Designing a nanobody against a Pirellulaceae plasmid stabilization system protein

This site on the plasmid stabilization system protein from Pirellulaceae mixes nonpolar side chains with acidic and other polar groups, spread over helices and a strand. A binder has to cover the greasy parts without cutting the polar ones off from both water and hydrogen-bonding partners. All structures and outcomes here are computed, not measured.

Target sequence: MSRYLLSHSANANLDEIAGDASNAVAILEALHNTFQVLANHPGVGTLREDLLPGIRVFSPPRPANNYVIFFYPISGGIEVAAVIHGSRDWISMFTDGFRPKKS

Starting nanobody (VHH): QVQLVESGGGLVQAGGSLRLSCAASGNISRLYYMGWYRQTPGSQRELVATIALVRGRPAGNTNYVDSVKGRFTISGDNAKNTVYLQMSSLKPEDTAVYYCNLKQLDFSLPEWINYWGQGTQVTVSS

A model of the two together, with the target as the first chain:
């Protein structure tokens, strides 16, 4: 069975969602379900080599649809590199030293 | 890995009140549900009430079985990882063993995991 792993950055992102989002229960459950889908089908994410080598992105369904998932395919599933609210300037985050890493 | 400590059961007259408490400790996830189930001899364990918690805070998302709506209230205490069941207008039909439950999503496995308390007897005399 394919599995997902959370990077340190992704875990911190989930903790921020848990602390800040008004509907955190529903968002976190939706993210978990989406991570499982991506672990089973890593190719459905969009390759964004312009951001980082090999990184893929995916927009989860409601109620997590305002977040963007950044991940890498790995043997046996995926590694989630970051989960970032779509309203943030995540392009500048990559240039400001935030660098999700391929495991 | 998760321990549940229940308290507050006992004997009470019909129309009376009791407050059950369940304190959780151990490796608790950022997302979990706590609640109460009850069971009488010869019957299956019945959901009574649940509440969702995020990082120990009550997140709402309460759910009650129809027979206790308006009489029982589930709540949580952020500082103590504790949930309470305030039982009011008690009826003899509420007599049962009440079990605390914690159901969490362990993001490191990942999977849903259930934990149960030992149960506490509630007896409502007519």
């Amino acid at each position: 069975m394919s599995r997902y792993l959370l990077s340190h950055s992704a875990n911190a992102n989930l903790d921020e969602i848990a602390g800040d989002a008004s509907n955190a229960v529903a968002i976190l459950e939706a993210l978990h379900n989406t991570f499982q889908v991506l672990a089973n089908h890593p190719g459905v994410g969009t390759l964004r080599e312009d951001l980082l080598p090999g990184i893929r992105v995916f927009s989860p369904p409601r109620p997590a649809n305002n977040y963007v998932i950044f991940f890498y395919p790995i043997s046996g599933g995926i590694e989630v590199a970051a989960v970032i609210h779509g309203s943030r300037d995540w392009i500048s985050m990559f240039t400001d030293g935030f660098r999700p890493k391929k495991s | 890995q998760v321990q549940l400590v229940e308290s507050g059961g006992g004997l009470v007259q019909a129309g009376g009140s009791l407050r059950l408490s369940c304190a959780a400790s151990g490796n608790i996830s950022r997302l979990y549900y706590m609640g109460w189930y009850r069971q009488t001899p010869g019957s299956q364990r019945e959901l009574v009430a649940t509440i969702a918690l995020v990082r120990g805070r009550p997140a709402g998302n309460t759910n009650y079985v129809d027979s206790v709506k308006g009489r029982f209230t589930i709540s949580g205490d952020n500082a103590k990882n504790t949930v309470y069941l305030q039982m009011s207008s008690l009826k003899p039909e509420d007599t049962a063993v009440y079990y605390c439950n914690l159901k969490q999503l362990d993001f490191s496995l990942p999977e849903w995991i259930n934990y149960w308390g030992q149960g506490t007897q509630v007896t409502v005399s007519s």

Numbering runs sequentially along each chain and follows no antibody scheme. Every substitution is made in the nanobody, on the running best, which at first is the starting design.

The first variant puts arginine in place of Glu111, a CDR3 residue with no lasting target contact. It scores far below the start, and the complex cannot be modelled reliably. The contacts do not explain why this charge reversal costs so much.

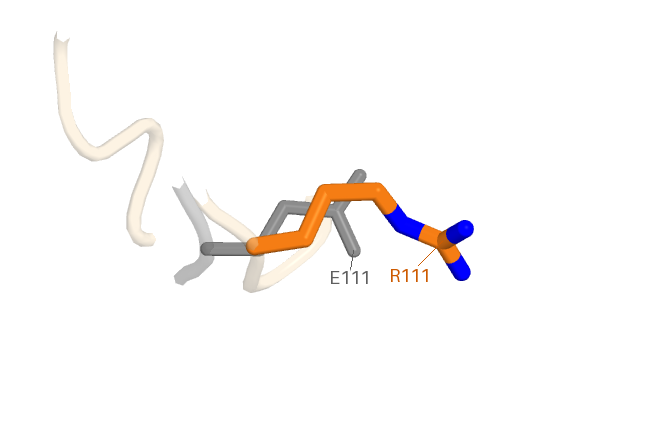
Arginine in place of Glu111 is overlaid on the earlier pose, old side chain gray and new orange, with no target residue (blue in these close-ups) near enough to draw. Dashes in these pictures mark polar contacts in a single prediction; the text counts only contacts that most of the models share.

Next door, valine goes in place of Pro110, which rests against target Tyr4. Predicted affinity decreases sharply, so proline stays. No dependable binding geometry emerges, perhaps because a branched side chain fits this part of the loop poorly.

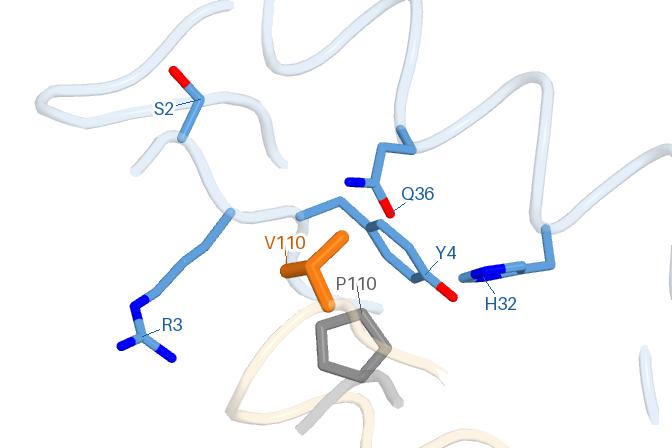
Valine in place of Pro110 is shown with target Arg3, Tyr4, His32 and Gln36.

In CDR1, Leu31 lies against target Val25, Leu28 and Glu29. Serine in its place is computed to be strongly unfavorable and is dropped. The nanobody's placement becomes uncertain, probably because a small polar group cannot cover the nonpolar helix surface as leucine does.

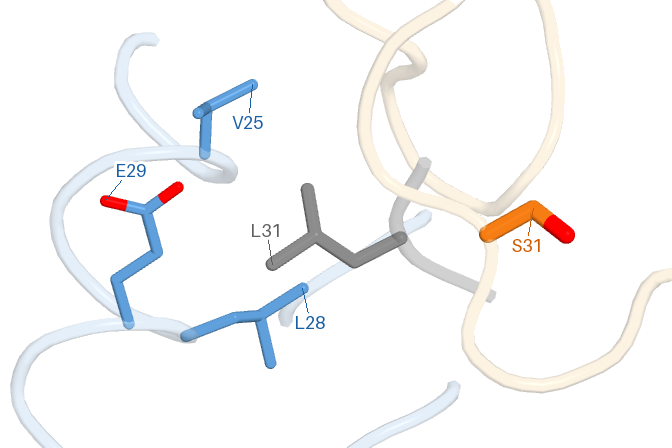
Serine in place of Leu31 is overlaid on the earlier pose beside target Val25, Leu28 and Glu29.

Serine in place of Pro110 again removes the ring that meets target Tyr4. This variant scores above the start and becomes the running best. Ser110 keeps that contact and hydrogen bonds to the Tyr4 backbone, while its own backbone bonds to target Gln36. Valine would also free the backbone from proline's ring, so serine's small size or hydroxyl probably matters.

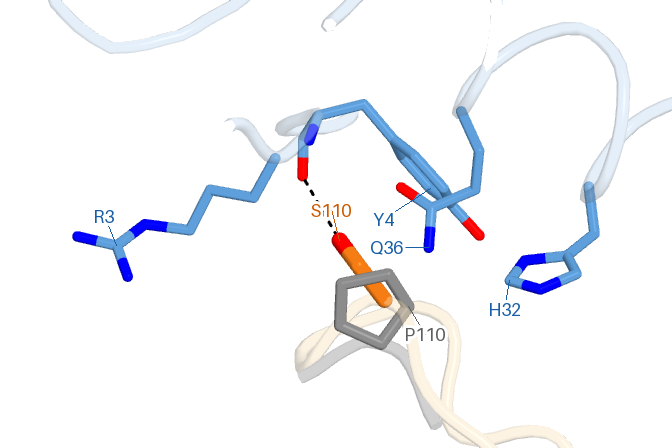
Serine in place of Pro110 is shown with target Arg3, Tyr4, His32 and Gln36.

Arginine in place of Glu111, which now grazes target His32, is paired with aspartate in place of Asn114, a CDR3 residue without a steady partner. Predicted affinity increases, and both are carried forward. Their contacts are unchanged and offer no explanation. Since arginine alone is unfavorable in the starting design, its effect may depend on Ser110, Asp114 or both.

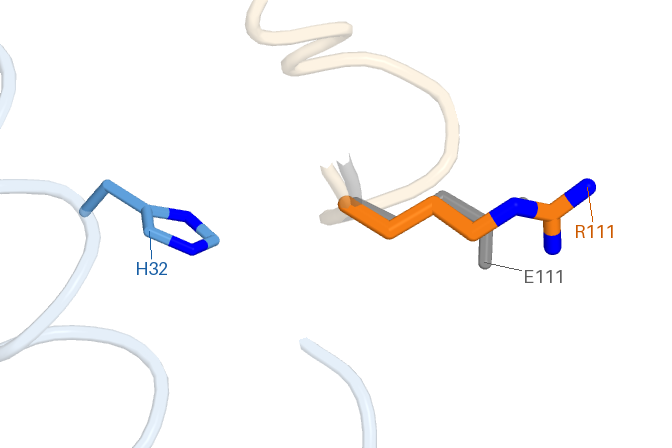
Arginine in place of Glu111 is shown with target His32.

The next variant has tyrosine in place of Ala52, which touches target Val25 from CDR2, and methionine in place of Ser110, the partner of target Tyr4. It scores far below the running best, and neither is kept. No trustworthy complex is predicted. Both substitutions add bulk at a contact, so either could be crowding the interface.

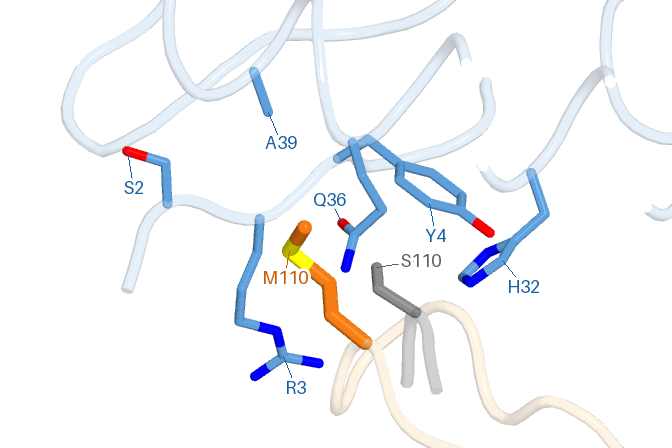
Methionine in place of Ser110 is overlaid on the earlier pose near target Arg3, Tyr4, His32 and Gln36.

Tyrosine in place of Arg30 comes with lysine in place of Arg55. Arg30, in CDR1, hydrogen bonds to target Asn11, forms a salt bridge with Asp15 and lies against Leu14, Ala18 and Leu28. Arg55, in CDR2, touches target Ala18. Predicted affinity is essentially unchanged, and the running best stands. Tyr30 keeps the bonds to target Asn11 but loses Leu28, while Lys55 takes over the salt bridge, so gains and losses may cancel.

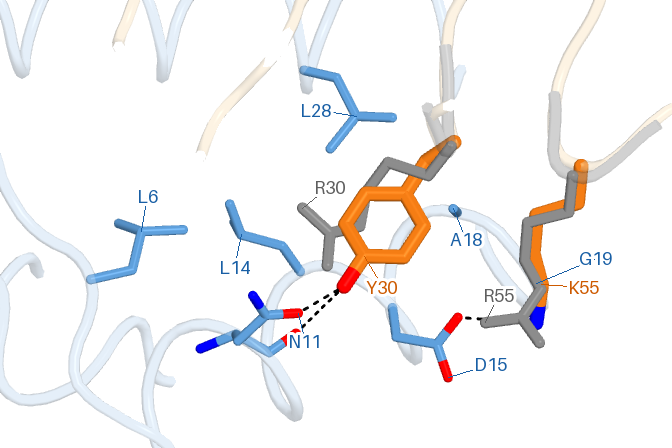
Tyrosine in place of Arg30 and lysine in place of Arg55 are shown with target Asn11, Leu14, Asp15, Ala18 and Leu28.

Leu53 in CDR2 has no persistent contact with the target. Tyrosine in its place is computed to be favorable and joins the running best. Tyr53 finds no partner either, so the benefit may be indirect, perhaps through loop shape.

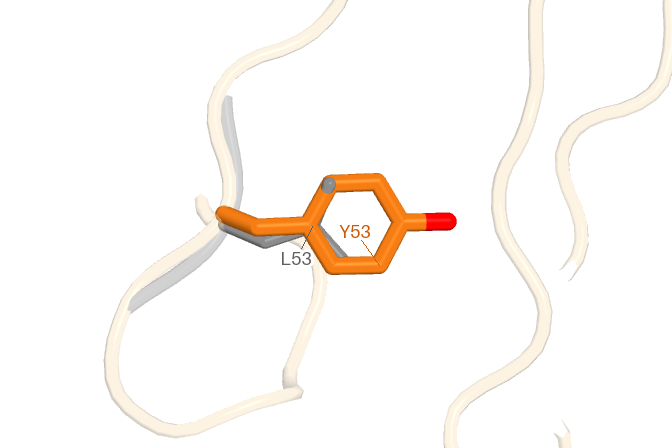
Tyrosine in place of Leu53 is shown with no target residue in drawing range.

Lysine in place of Arg55, which currently touches target Ala18 and Gly19, is now tried alone. Predicted affinity increases, and lysine is adopted. It contacts only target Ala18, with no salt bridge this time, so charge pairing does not account for the gain in this model.

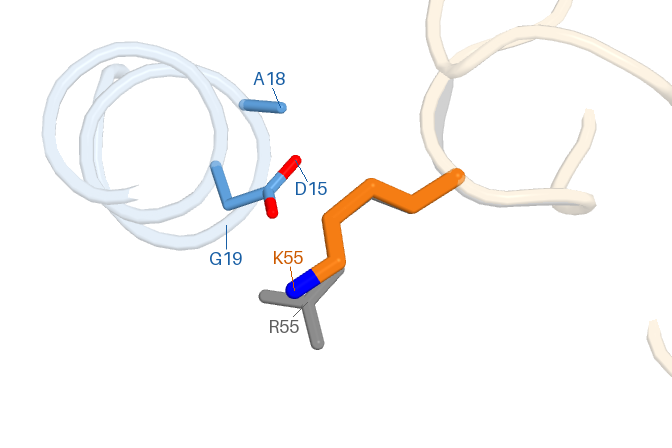
Lysine in place of Arg55 is shown with target Asp15, Ala18 and Gly19.

A broader variant puts lysine in place of Leu31, glutamine in place of Tyr33, isoleucine in place of Val54 and asparagine in place of Ser110. Leu31 covers target Val25 and Leu28, and Tyr33 in CDR1 hydrogen bonds to target Glu29. Val54 in CDR2 meets target Ala18, Ala24 and Val25, and Ser110 engages target Tyr4 and Gln36. The set is computed to be very unfavorable and is discarded. Its binding mode is unresolved. A charge on the nonpolar patch under position 31 is a plausible cause, but no substitution is isolated.

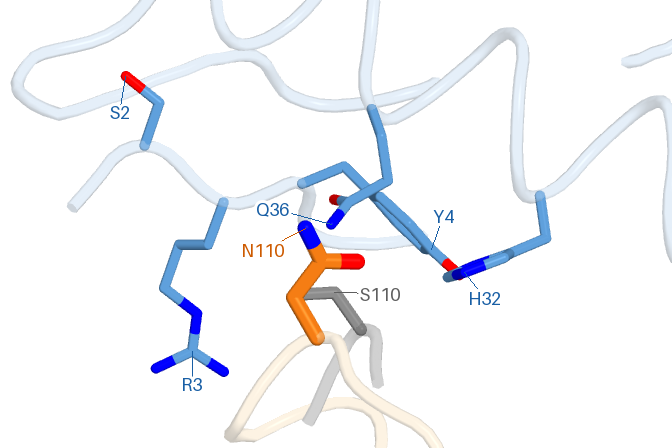
Asparagine in place of Ser110 is overlaid on the earlier pose near target Arg3, Tyr4, His32 and Gln36.

In CDR3, leucine goes in place of Phe107, which sits against target Tyr4, Leu6 and Leu14, and serine in place of Arg111, which brushes target His32. Predicted affinity decreases greatly, and neither is retained. Leu107 reaches only target Leu6, and Ser111 has no steady contact. Ser110 gains contacts with target Arg3 and the Tyr4 backbone but loses its Gln36 bond, and binder Trp112 leaves target Glu29. Losing the aromatic ring is a likely cause, though the arginine may matter too.

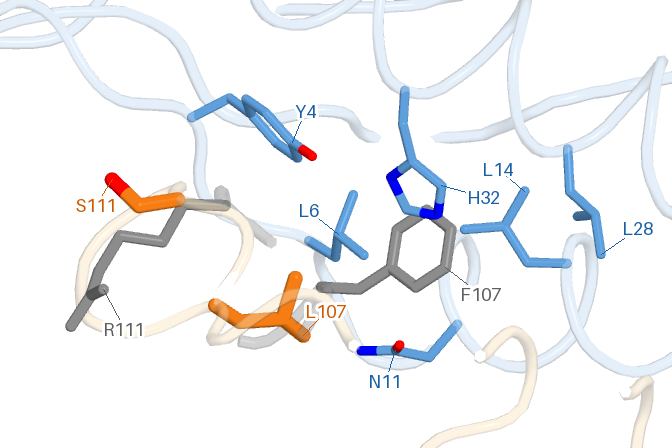
Leucine in place of Phe107 and serine in place of Arg111 are shown with target Tyr4, Leu6, Leu14 and His32.

Phenylalanine in place of Ser110 alters the residue that meets target Tyr4 and Gln36. The variant scores far below the running best, so serine stays. Phe110 keeps both interactions and adds target Arg3, so the contacts alone do not explain the drop. A preference for a compact residue would fit all the results at this position.

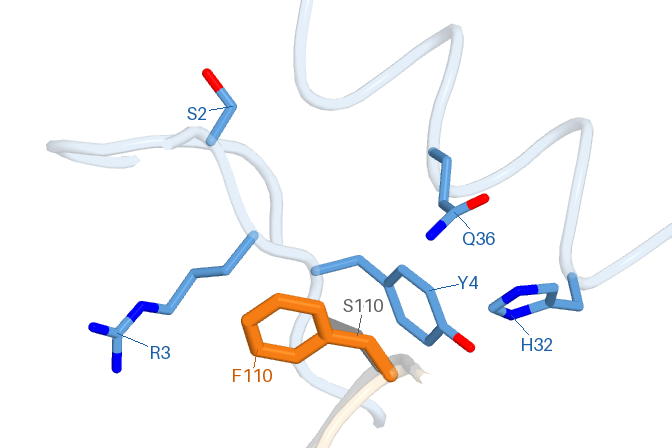
Phenylalanine in place of Ser110 is shown with target Arg3, Tyr4, His32 and Gln36.

Serine then goes in place of Asp106, a CDR3 residue with no stable target contact. It scores about level with the running best and is not taken up. Ser106 skims target Tyr4, and neighboring Phe107 gains target His32 and Phe35, a reminder that added contacts need not raise predicted affinity.

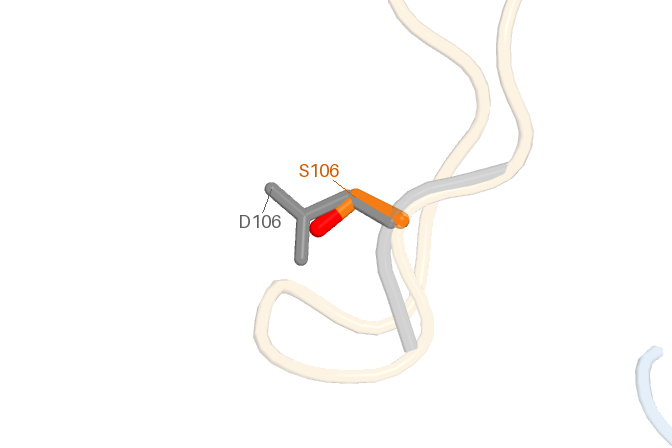
Serine in place of Asp106 is shown with no target residue near enough to draw.

Gln104, also in CDR3, likewise lacks a regular partner. Glutamate in its place is computed to be strongly unfavorable and is set aside. Glu104 makes no steady contact, and Phe107 even gains target His32, leaving the loss unexplained.

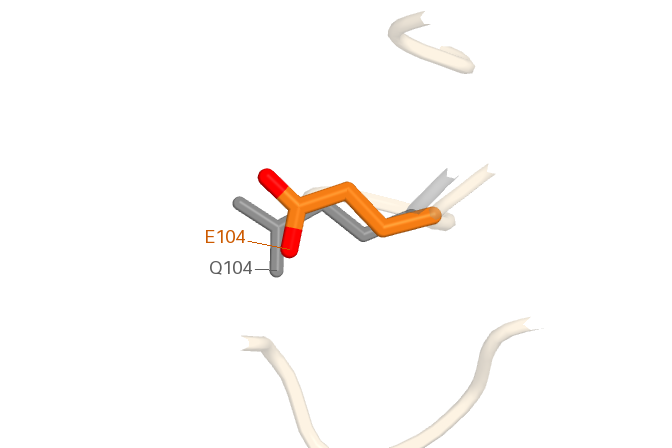
Glutamate in place of Gln104 is shown with no target residue in drawing range.

Another variant combines glycine in place of Ser29 in CDR1, leucine in place of Lys55, glutamate in place of Gln104 and serine in place of Asp106. Of the old residues, only Lys55 consistently touches the target, at Ala18. Predicted affinity increases, and all four are carried forward. Leu55 keeps that contact, Ser106 grazes target Tyr4, and Gly29 and Glu104 have no steady partners. Elsewhere, Leu105 gains target Glu29, Phe107 gains target His32 and Phe35, and Val54 loses target Val25. The loops may settle better together, but no single substitution can take credit, and the cost of Glu104 evidently depends on context.

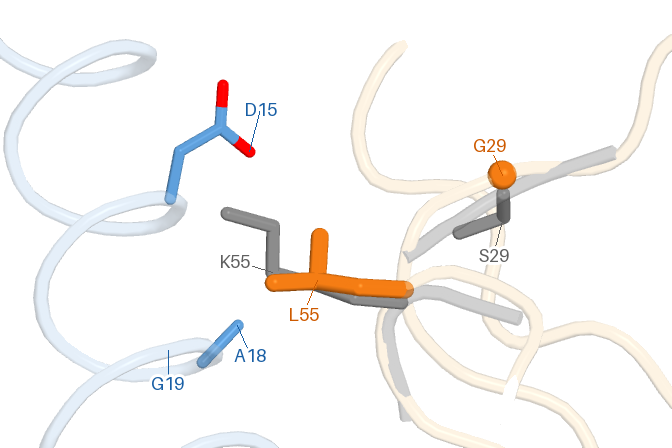
Leucine in place of Lys55 and glycine in place of Ser29 are shown with target Asp15, Ala18 and Gly19.

Arginine in place of Leu105 changes a CDR3 residue lying against target Glu29 and His32. It scores far below the running best, and leucine stays. No reliable arrangement of the complex is found. Despite the nearby acid, this spot seems to need nonpolar packing more than an opposite charge.

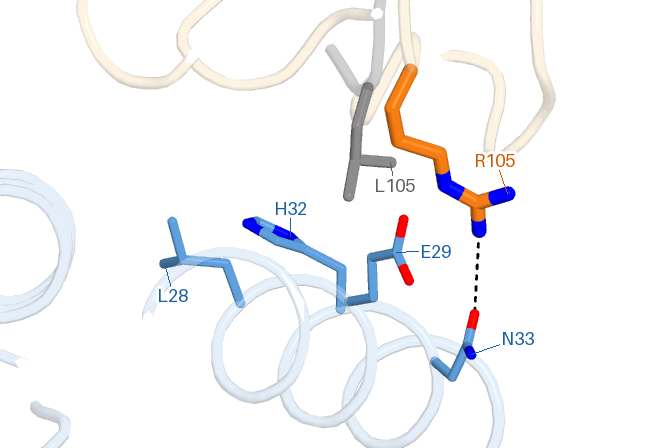
Arginine in place of Leu105 is shown with target Leu28, Glu29, His32 and Asn33.

The overall best design carries Gly29, Tyr53, Leu55, Glu104, Ser106, Ser110, Arg111 and Asp114. It scores far above the start, and its interface is predicted with confidence.

Final sequence: QVQLVESGGGLVQAGGSLRLSCAASGNIGRLYYMGWYRQTPGSQRELVATIAYVLGRPAGNTNYVDSVKGRFTISGDNAKNTVYLQMSSLKPEDTAVYYCNLKELSFSLSRWIDYWGQGTQVTVSS

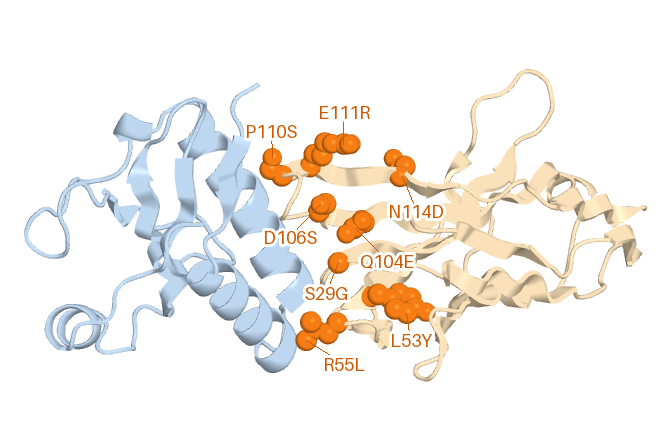
The whole final complex shows the target in pale blue and the nanobody in pale orange, with side chains that differ from the start as orange spheres.

Against this target, the predictions favor nonpolar packing supported by polar anchors. The packing comes from leucine at binder position 31 over target Val25 and Leu28, leucine at 105 against target Glu29 and His32, and an aromatic ring at 107 among target Tyr4, Leu6, Leu14, Leu28, His32 and Phe35. The anchors are Arg30 to target Asn11 and Asp15, Tyr33 to target Glu29, and the backbones of Leu109 and Ser110 to target Arg3 and Gln36. Position 110 does best with a small serine, while 55, beside target Ala18, accepts lysine or leucine. The predictions argue against polar or charged replacements for the leucines at 31 and 105, branched or bulky residues at 110, and probably loss of the ring at 107. Charge changes at 104 and 111 are best avoided in isolation, since they score well only alongside other substitutions.